# Designing a minibinder against a bacterial YCII-related domain-containing protein

Target sequence: MKKQLPSLFLLLVLALSCGQGPVETASETPASPEEANRPVGAAYDSLLAQELGADDYGMKVYVMAFLYRGEATGLDSLQRAELQRAHLDNITRMAEAGDLVLAGPFMDGQDLRGIYVFDVRTVAEAEALTNTDPAIKAGTLRMELRPWYGSAALMKVNELHEQVAKIDI

Starting binder: MSDHDKYSNYLEELLAEIEDTAKHLKELRERAKNGEDTPELRKKIEALYDALSFTIIMYRAAKKMKEADQ

Structure prediction before any mutation:
Amino acid sequence: MKKQLPSLFLLLVLALSCGQGPVETASETPASPEEANRPVGAAYDSLLAQELGADDYGMKVYVMAFLYRGEATGLDSLQRAELQRAHLDNITRMAEAGDLVLAGPFMDGQDLRGIYVFDVRTVAEAEALTNTDPAIKAGTLRMELRPWYGSAALMKVNELHEQVAKIDI
Amino acid sequence: MSDHDKYSNYLEELLAEIEDTAKHLKELRERAKNGEDTPELRKKIEALYDALSFTIIMYRAAKKMKEADQ
Repeated sequence: MKKQLPSLFLLLVLALSCGQGPVETASETPASPEEANRPVGAAYDSLLAQELGADDYGMKVYVMAFLYRGEATGLDSLQRAELQRAHLDNITRMAEAGDLVLAGPFMDGQDLRGIYVFDVRTVAEAEALTNTDPAIKAGTLRMELRPWYGSAALMKVNELHEQVAKIDI
Repeated sequence: MSDHDKYSNYLEELLAEIEDTAKHLKELRERAKNGEDTPELRKKIEALYDALSFTIIMYRAAKKMKEADQ
């Protein structure tokens, strides 16, 4: 007898999250005294900020994808396995292209299965990326896309992951 | 509902997937031993191995999260 299909499937390797940005304060004013007193080794790096596309607060606009269990049923374990590999390969492709800066599964078995963070400017651009995902095409996942303001440091996640992972998933 | 251990439900889901995947893998490995060892069948076997490995990784991570949440 066939069981209902769990959305076991979408999961990804990386589980790094970054903090929050403060409210925007558009100003030409010099750095506050607190910023001027940063510890050694925490000095502002203007070249890195420019490279990462950081605003004056070290932040960047992204689009976050919320990956939910989709409606498709009836796949056997081989079909799910092949779809999972294709899904993971598409994640790798988007990460190598610089479009996907963070991905990770939730570990609590709910309908919300995971998140992506896309380095794109609009929800429409993010939607085009999600439409390349084999799991979206098969209907085993669906995505909800929301503009998201986060640290530009996320642009370094994929590079750093390569340095800390002994084994690829 | 609120008494239900969400991590235990997820762990059971992962174990069921492991079992289903391992059963299918065994079936295809038997076909390969019985004269059907083709590149196409090997690719399917590899896909099931990859899925099994991934599901085990998720199980270990979820179990660790459950232990931390006690």

All structures and binding changes here are computed predictions, not experimental observations.

## Round 1

Binder Glu13 (helix 1) pairs with target Arg113, while helix 2's Leu48 meets target Leu78, Phe54 meets Leu11 and Ile169, and Ala62 grazes Met107. What do Glu13→Leu, Leu48→Lys, Phe54→Tyr and Ala62→Val do?

The variant scores far below the start, with no reliable placement on the target. Removing an ion pair and putting charge against a leucine are both plausible causes.

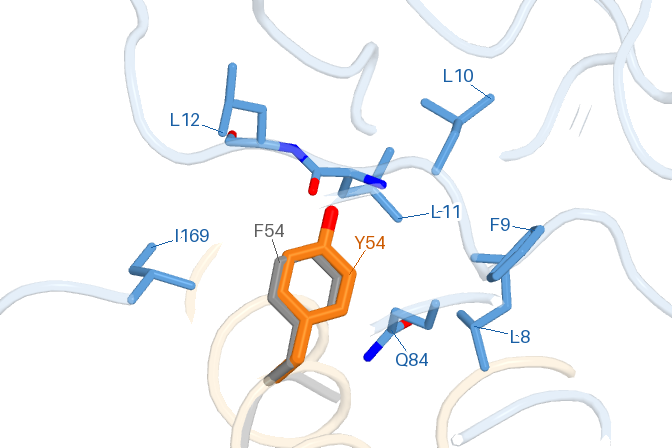
Phe54→Tyr overlaid on the earlier pose near target Leu11, Gln84 and Ile169, with the old side chain gray, the new orange and the target blue. Throughout, dashed lines are the polar contacts of just the one model drawn; the description keeps to bonds found in a majority of the models.

## Round 2

Asp20 (helix 1) pairs with target Arg80; helix 2's Ala47 skims target Ala81 and Glu82, and Ile57 skims Ile169. How do Asp20→Asn, Ala47→Pro and Ile57→Val fare?

They underperform badly in silico. Asn20 loses the salt bridge and Val57 loses contact. Pro47 sits against Ala81 and Glu82, but proline may strain the helix.

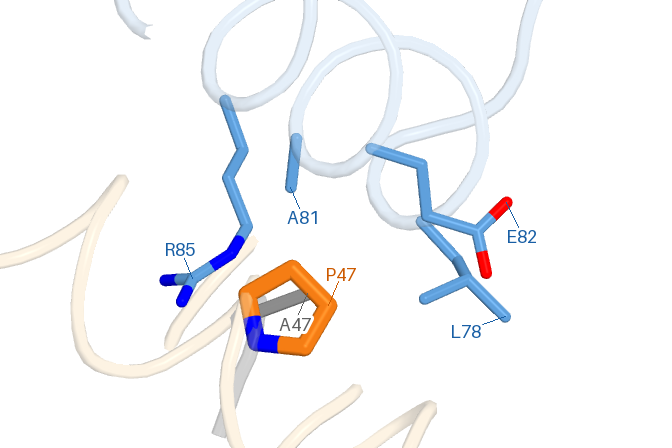
Ala47→Pro beside target Ala81 and Glu82.

## Round 3

Helix 1's Tyr7 grazes target Met107, and Tyr10 covers the Met107–Gly109 loop; Leu48 meets target Leu78, and Met65 (helix 2) meets Met107. What follows from Tyr7→Ser, Tyr10→His, Leu48→Val and Met65→Ser?

The design scores far below the start and finds no dependable pose. Every side chain shrinks, perhaps removing too much nonpolar surface.

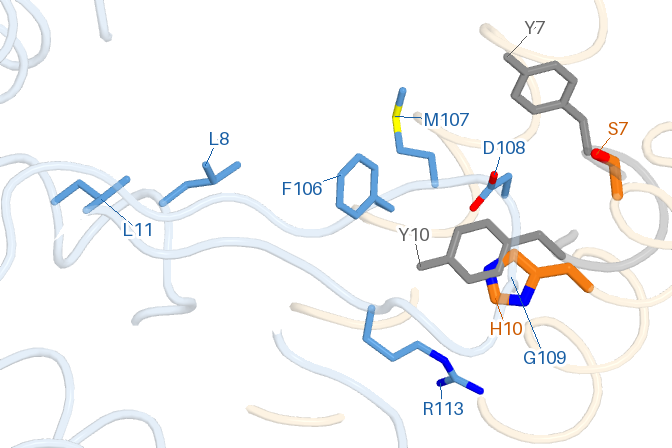
Tyr10→His and Tyr7→Ser near target Met107, Asp108 and Gly109.

## Round 4

On helix 2, Phe54 rests on target Leu11 and Ile169, and Ala61 just reaches Met107. What about Phe54→Tyr with Ala61→Val?

The pair outperforms the start in silico and is kept. Tyr54 lies against Gln84 and Ile169, Val61 settles on Met107, and binder Glu13 gains a salt bridge to target Arg69. Tyrosine plausibly suits this partly polar patch, while valine fills more space. Tyr54 alone is therefore unlikely to explain round 1.

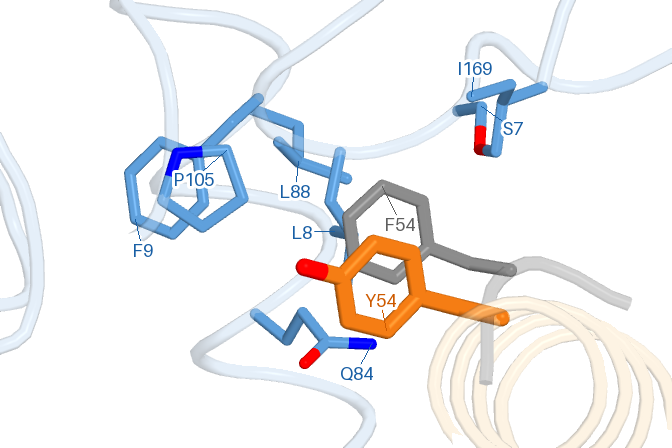
Phe54→Tyr near target Gln84 and Ile169.

## Round 5

Lys6, in the binder's opening loop, touches target Asp108; Glu17 (helix 1) pairs with Arg80, Leu48 meets Leu78, and Ile57 skims Ile169. How do Lys6→Arg, Glu17→Asp, Leu48→Ile and Ile57→Leu compare?

They score below the best design so far. Arg6 forms a salt bridge with Asp108, Asp17 and Ile48 keep their partners, and Leu57 engages Ile169. Binder Ala47 slips off target Ala81, but the contacts offer little other explanation.

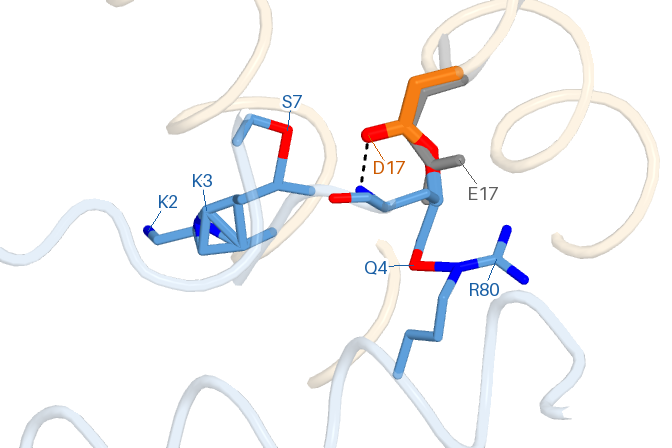
Glu17→Asp near target Gln4 and Arg80.

## Round 6

Tyr7 and Ile57 graze target Met107 and Ile169, respectively; helix 2's Lys44 rests on Leu78 and Ala47 on Ala81. What happens with Tyr7→Phe, Lys44→Arg, Ala47→Gly and Ile57→Val?

The variant underperforms heavily in silico, and its placement is uncertain. Glycine may loosen the helix and give up packing, though no change is isolated.

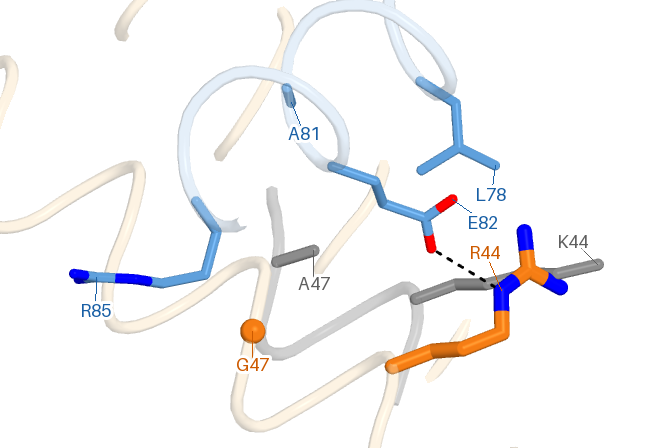
Lys44→Arg and Ala47→Gly near target Leu78 and Ala81.

## Round 7

Tyr10 covers target Met107–Gly109, Leu28 (helix 1) grazes Leu78, Ala51 (helix 2) meets Ala81, and Tyr54 meets Gln84 and Ile169. Where do Tyr10→Met, Leu28→Ile, Ala51→Arg and Tyr54→Leu lead?

The result scores below the best design so far. Met10 loses Asp108, Ile28 loses contact, and Leu54 loses Gln84. Arg51 hydrogen-bonds to Gln84 but approaches target Arg80, which probably repels it.

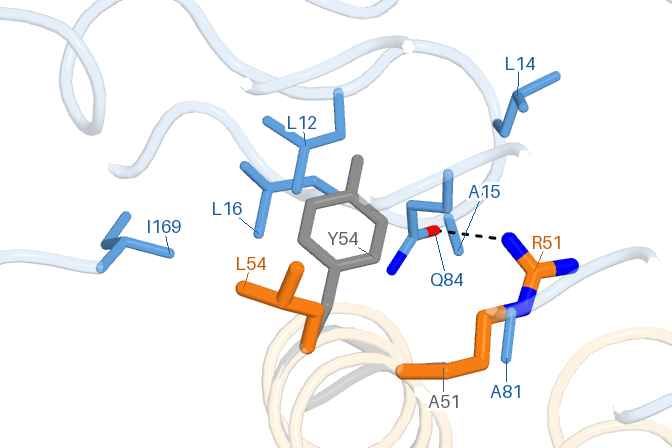
Tyr54→Leu and Ala51→Arg near target Ala81, Gln84 and Ile169.

## Round 8

Asp3 (opening loop) and Leu25 (helix 1) have no lasting target contact; Asp20 pairs with target Arg80, and Ala47 meets Ala81. What comes of Asp3→Met, Asp20→Ser, Leu25→Ala and Ala47→Thr?

This set outperforms the best design so far in silico and is carried forward. Thr47 reaches both Ala81 and Glu82, Met3 brushes Asp108, and Ala25 makes no contact. Threonine's modest extra bulk may help. Ser20 gives up the salt bridge, so that bond appears dispensable.

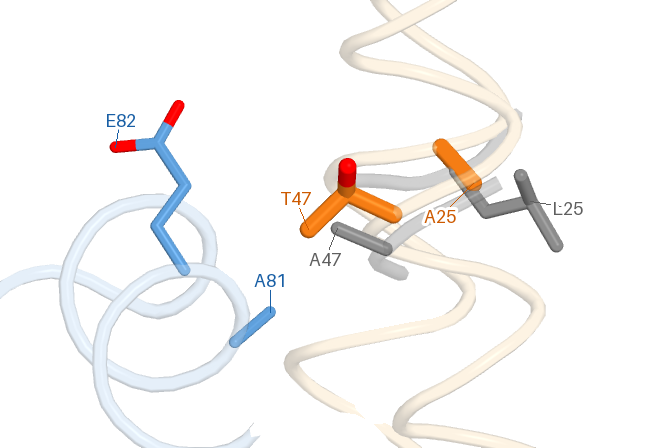
Ala47→Thr and Leu25→Ala, with target Ala81 and Glu82.

## Round 9

Glu17 pairs with target Arg80, Thr47 meets Ala81 and Glu82, and Leu48 meets Leu78. Tyr54, beside Gln84 and Ile169, now also hydrogen-bonds to target Leu8's backbone. How do Glu17→Asp, Thr47→Phe, Leu48→Met and Tyr54→Val perform?

They score far below the best design so far. Asp17 loses the salt bridge, Phe47 leaves Ala81, Met48 spreads to Ser77, and Val54 trades its partners for target Leu5 and Leu10. Shorter side chains at 17 and 54 may lack the necessary reach.

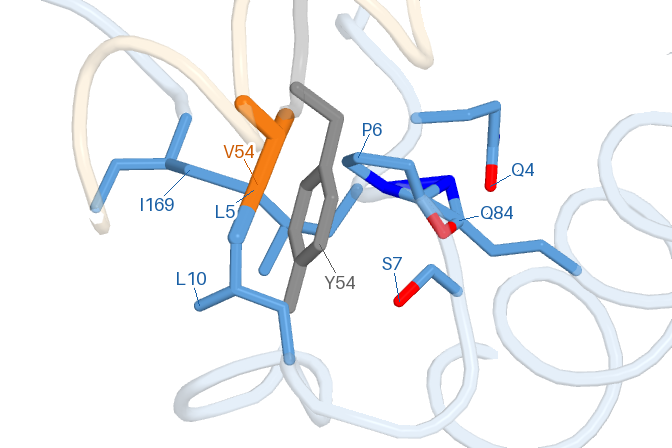
Tyr54→Val near target Leu5, Leu10, Gln84 and Ile169.

## Round 10

Tyr10 covers target Met107–Gly109, Glu17 pairs with Arg80, and Ile57 skims Ile169. What is the effect of Tyr10→Trp, Glu17→Met and Ile57→Val?

The variant underperforms in silico. The binder shifts, Trp10 loses Met107, and Met17 and Val57 lose contact. Uncharged methionine cannot pair with Arg80, a likely cost.

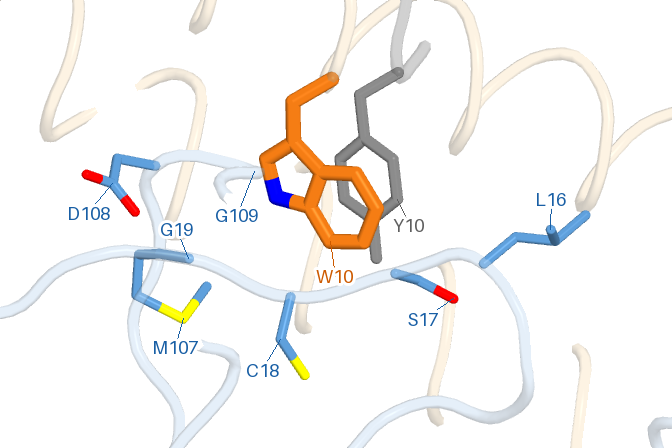
Tyr10→Trp near target Met107, Asp108 and Gly109.

## Round 11

Glu13 pairs with target Arg113, Thr47 meets Ala81 and Glu82, and Met65 rests on Met107. How does the binder take Glu13→Trp, Thr47→Asn and Met65→Lys?

It scores far below the best design so far. In a shifted pose, Trp13 only brushes Arg113, Asn47 keeps just Glu82, and Lys65 hardly reaches Met107. Lost charge pairing and poorer nonpolar packing probably add up.

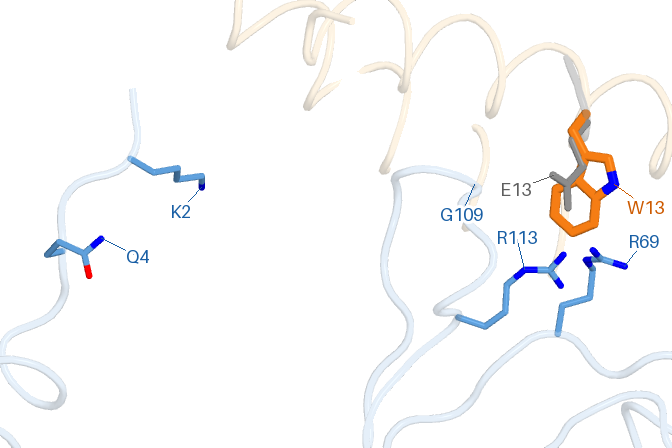
Glu13→Trp near target Arg69 and Arg113.

## Round 12

Lys44 rests on target Leu78, and Tyr54 contacts Leu8, Gln84 and Ile169. What do Lys44→Leu and Tyr54→Leu bring?

They underperform by a wide margin in silico. Leu44 still meets Leu78, whereas Leu54 touches target Val13 and Gln84 but loses Ile169 and the hydrogen bond. Alongside rounds 7 and 9, this suggests that position 54 prefers a ring.

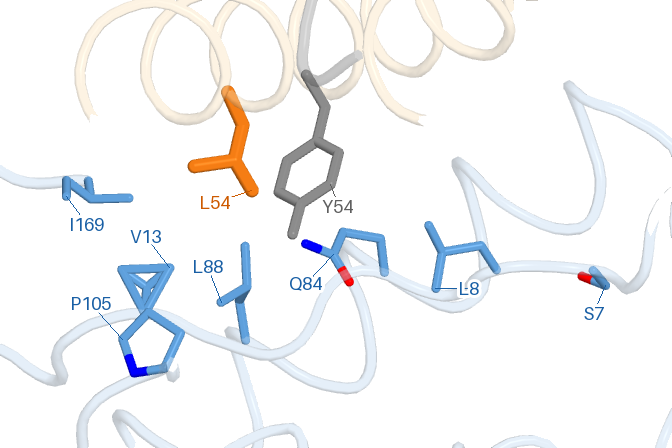
Tyr54→Leu near target Leu8, Val13, Gln84 and Ile169.

## Round 13

Lys44 and Leu48 both lie against target Leu78. What happens after Lys44→Ala and Leu48→Phe?

The design scores far below the best design so far, without a trustworthy pose. Shortening one side chain and enlarging the other may spoil the fit around Leu78.

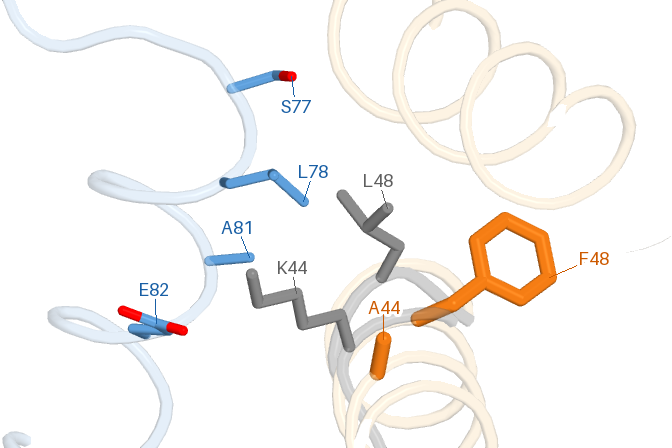
Leu48→Phe and Lys44→Ala near target Ser77 and Leu78.

## Round 14

On helix 2, Asp50 pairs with target Arg85 and Met58 rests on Met107. How do Asp50→Asn and Met58→Glu fare?

They underperform in silico. Asn50 loses contact, Glu58 stays against Met107, and binder Glu13 loses its bridge to target Arg113. The changes remove a useful charge and put another beside a nonpolar residue, both likely penalties.

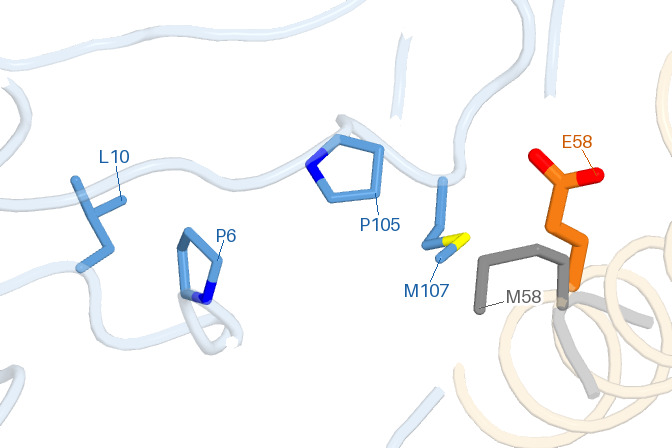
Met58→Glu near target Pro105 and Met107.

## Round 15

Tyr7 grazes target Met107, Glu17 pairs with Arg80, Ser20 skims Lys3, Ser77 and Arg80, and Leu48 meets Leu78. What results from Tyr7→Asp, Glu17→Asp, Ser20→His and Leu48→Met?

This combination scores far below the best design so far. Asp7 brushes the like-charged Asp108, His20 grazes Ser77, and Met48 touches Ser77 and Leu78. Asp17 and Glu13 lose their salt bridges, and binder His24 loses its hydrogen bond to Ser77, probably outweighing Lys44's new bridge to target Glu82.

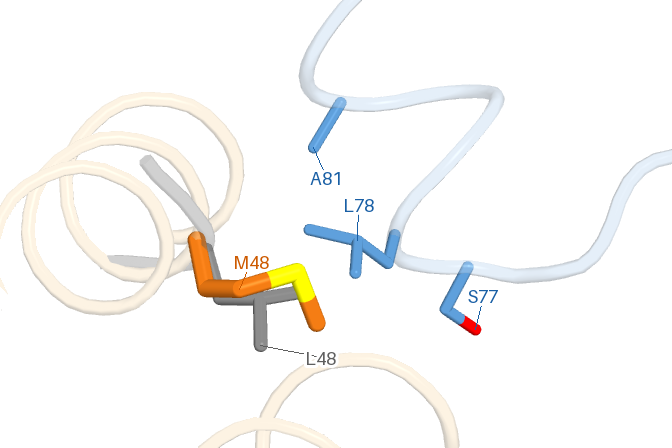
Leu48→Met near target Ser77 and Leu78.

## Round 16

Ala16 (helix 1) grazes target Lys3, and Met65 rests on Met107. What do Ala16→Thr and Met65→Tyr do?

The variant scores about level with the best design so far and is not kept. Thr16 makes no lasting contact, while Tyr65 still covers Met107, suggesting that a ring can replace methionine here.

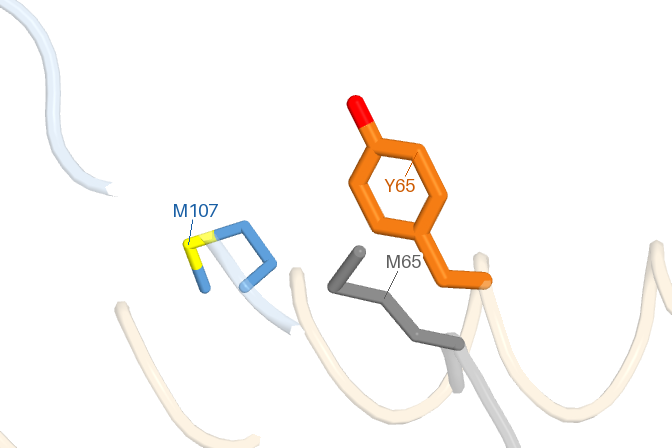
Met65→Tyr beside target Met107.

## Round 17

Ser20 skims target Lys3, Ser77 and Arg80, Ala51 meets Ala81, and Met65 meets Met107. How do Ser20→Gly, Ala51→Lys and Met65→Gln compare?

They underperform in silico. The pose moves, Gly20 grazes only Ser77, and Gln65 lets go of Met107. Lys51 reaches Gln84 but, like arginine in round 7, brings positive charge near Arg80, which is probably unfavorable.

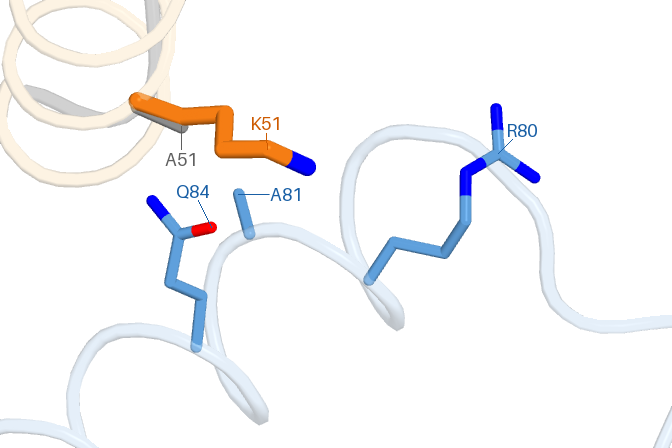
Ala51→Lys near target Arg80, Ala81 and Gln84.

## Round 18

Lys6 now touches target Gln110, while Glu19 (helix 1) and Thr55 (helix 2) have no lasting target contact. What follows from Lys6→Tyr, Glu19→Gln and Thr55→Tyr?

The variant scores above the best design so far, and all three changes stay. Tyr6 only brushes Met107 and Asp108, and Gln19 and Tyr55 remain out of contact. The contacts do not explain the gain.

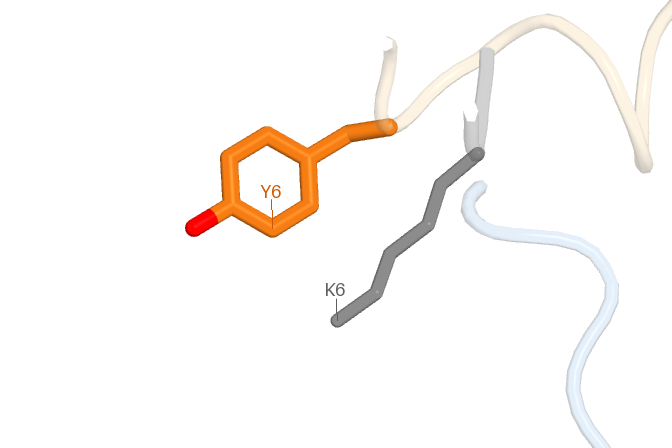
Lys6→Tyr, with the old binder overlaid on the new pose and no target residue close enough to show.

## Round 19

Tyr6 brushes target Met107 and Asp108, and Tyr10 covers Met107–Gly109. What happens with Tyr6→Asn and Tyr10→Gly?

The pair roughly ties in silico and is not kept. Both new residues touch the loop only lightly, but binder Asn9 gains a hydrogen bond to target Gly109's backbone, perhaps compensating. Tyr10 thus seems replaceable in this setting.

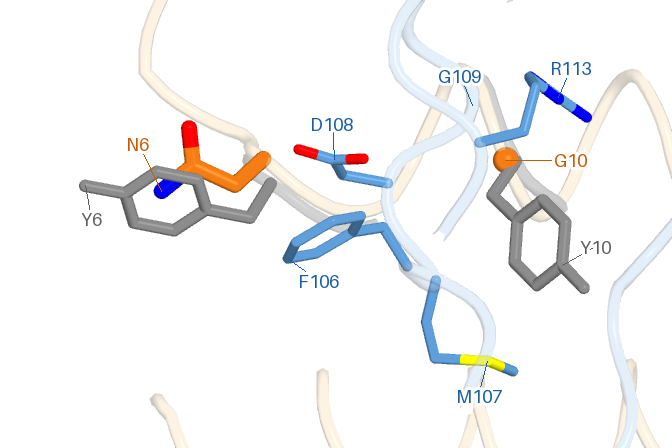
Tyr10→Gly and Tyr6→Asn near target Met107, Asp108 and Gly109.

## What this target wants

The best design overall comes from round 18 and combines its changes with those of rounds 4 and 8. It scores far above the start, with a confidently predicted interface.

Final binder: MSMHDYYSNYLEELLAEIQSTAKHAKELRERAKNGEDTPELRKKIETLYDALSYYIIMYRVAKKMKEADQ

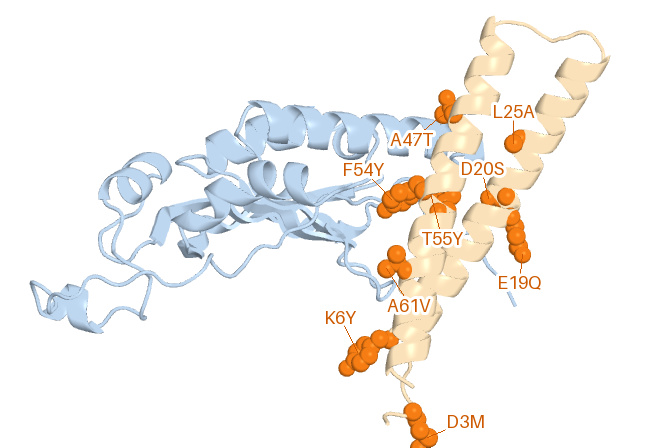
The final complex, with the target pale blue, the binder pale orange and side chains that differ from the start as orange spheres.

Most changes came in groups, so individual preferences are inferences. The predictions favor acidic binder residues facing the target's arginines: Glu13 with Arg113, Glu17 with Arg80, and Asp50 with Arg85. Small, polar Ser20 also hydrogen-bonds to Arg80 in the final model.

Around target Leu78, they favor Leu48, Lys44 and His24, which also hydrogen-bonds to Ser77. Compact Thr47 and Ala51 suit target Ala81, and aromatic Tyr54 suits Gln84 and Ile169. Target Met107 takes largely nonpolar partners: Val61, methionine or tyrosine at 65, and the less essential Tyr10.

The predictions argue against removing the acids at 13, 17 and 50, shortening Glu17, replacing Leu48, or using an aliphatic side chain at 54. They also disfavor proline or glycine at 47, positive charge at 51, glutamate at 58, and serine, lysine or glutamine at 65.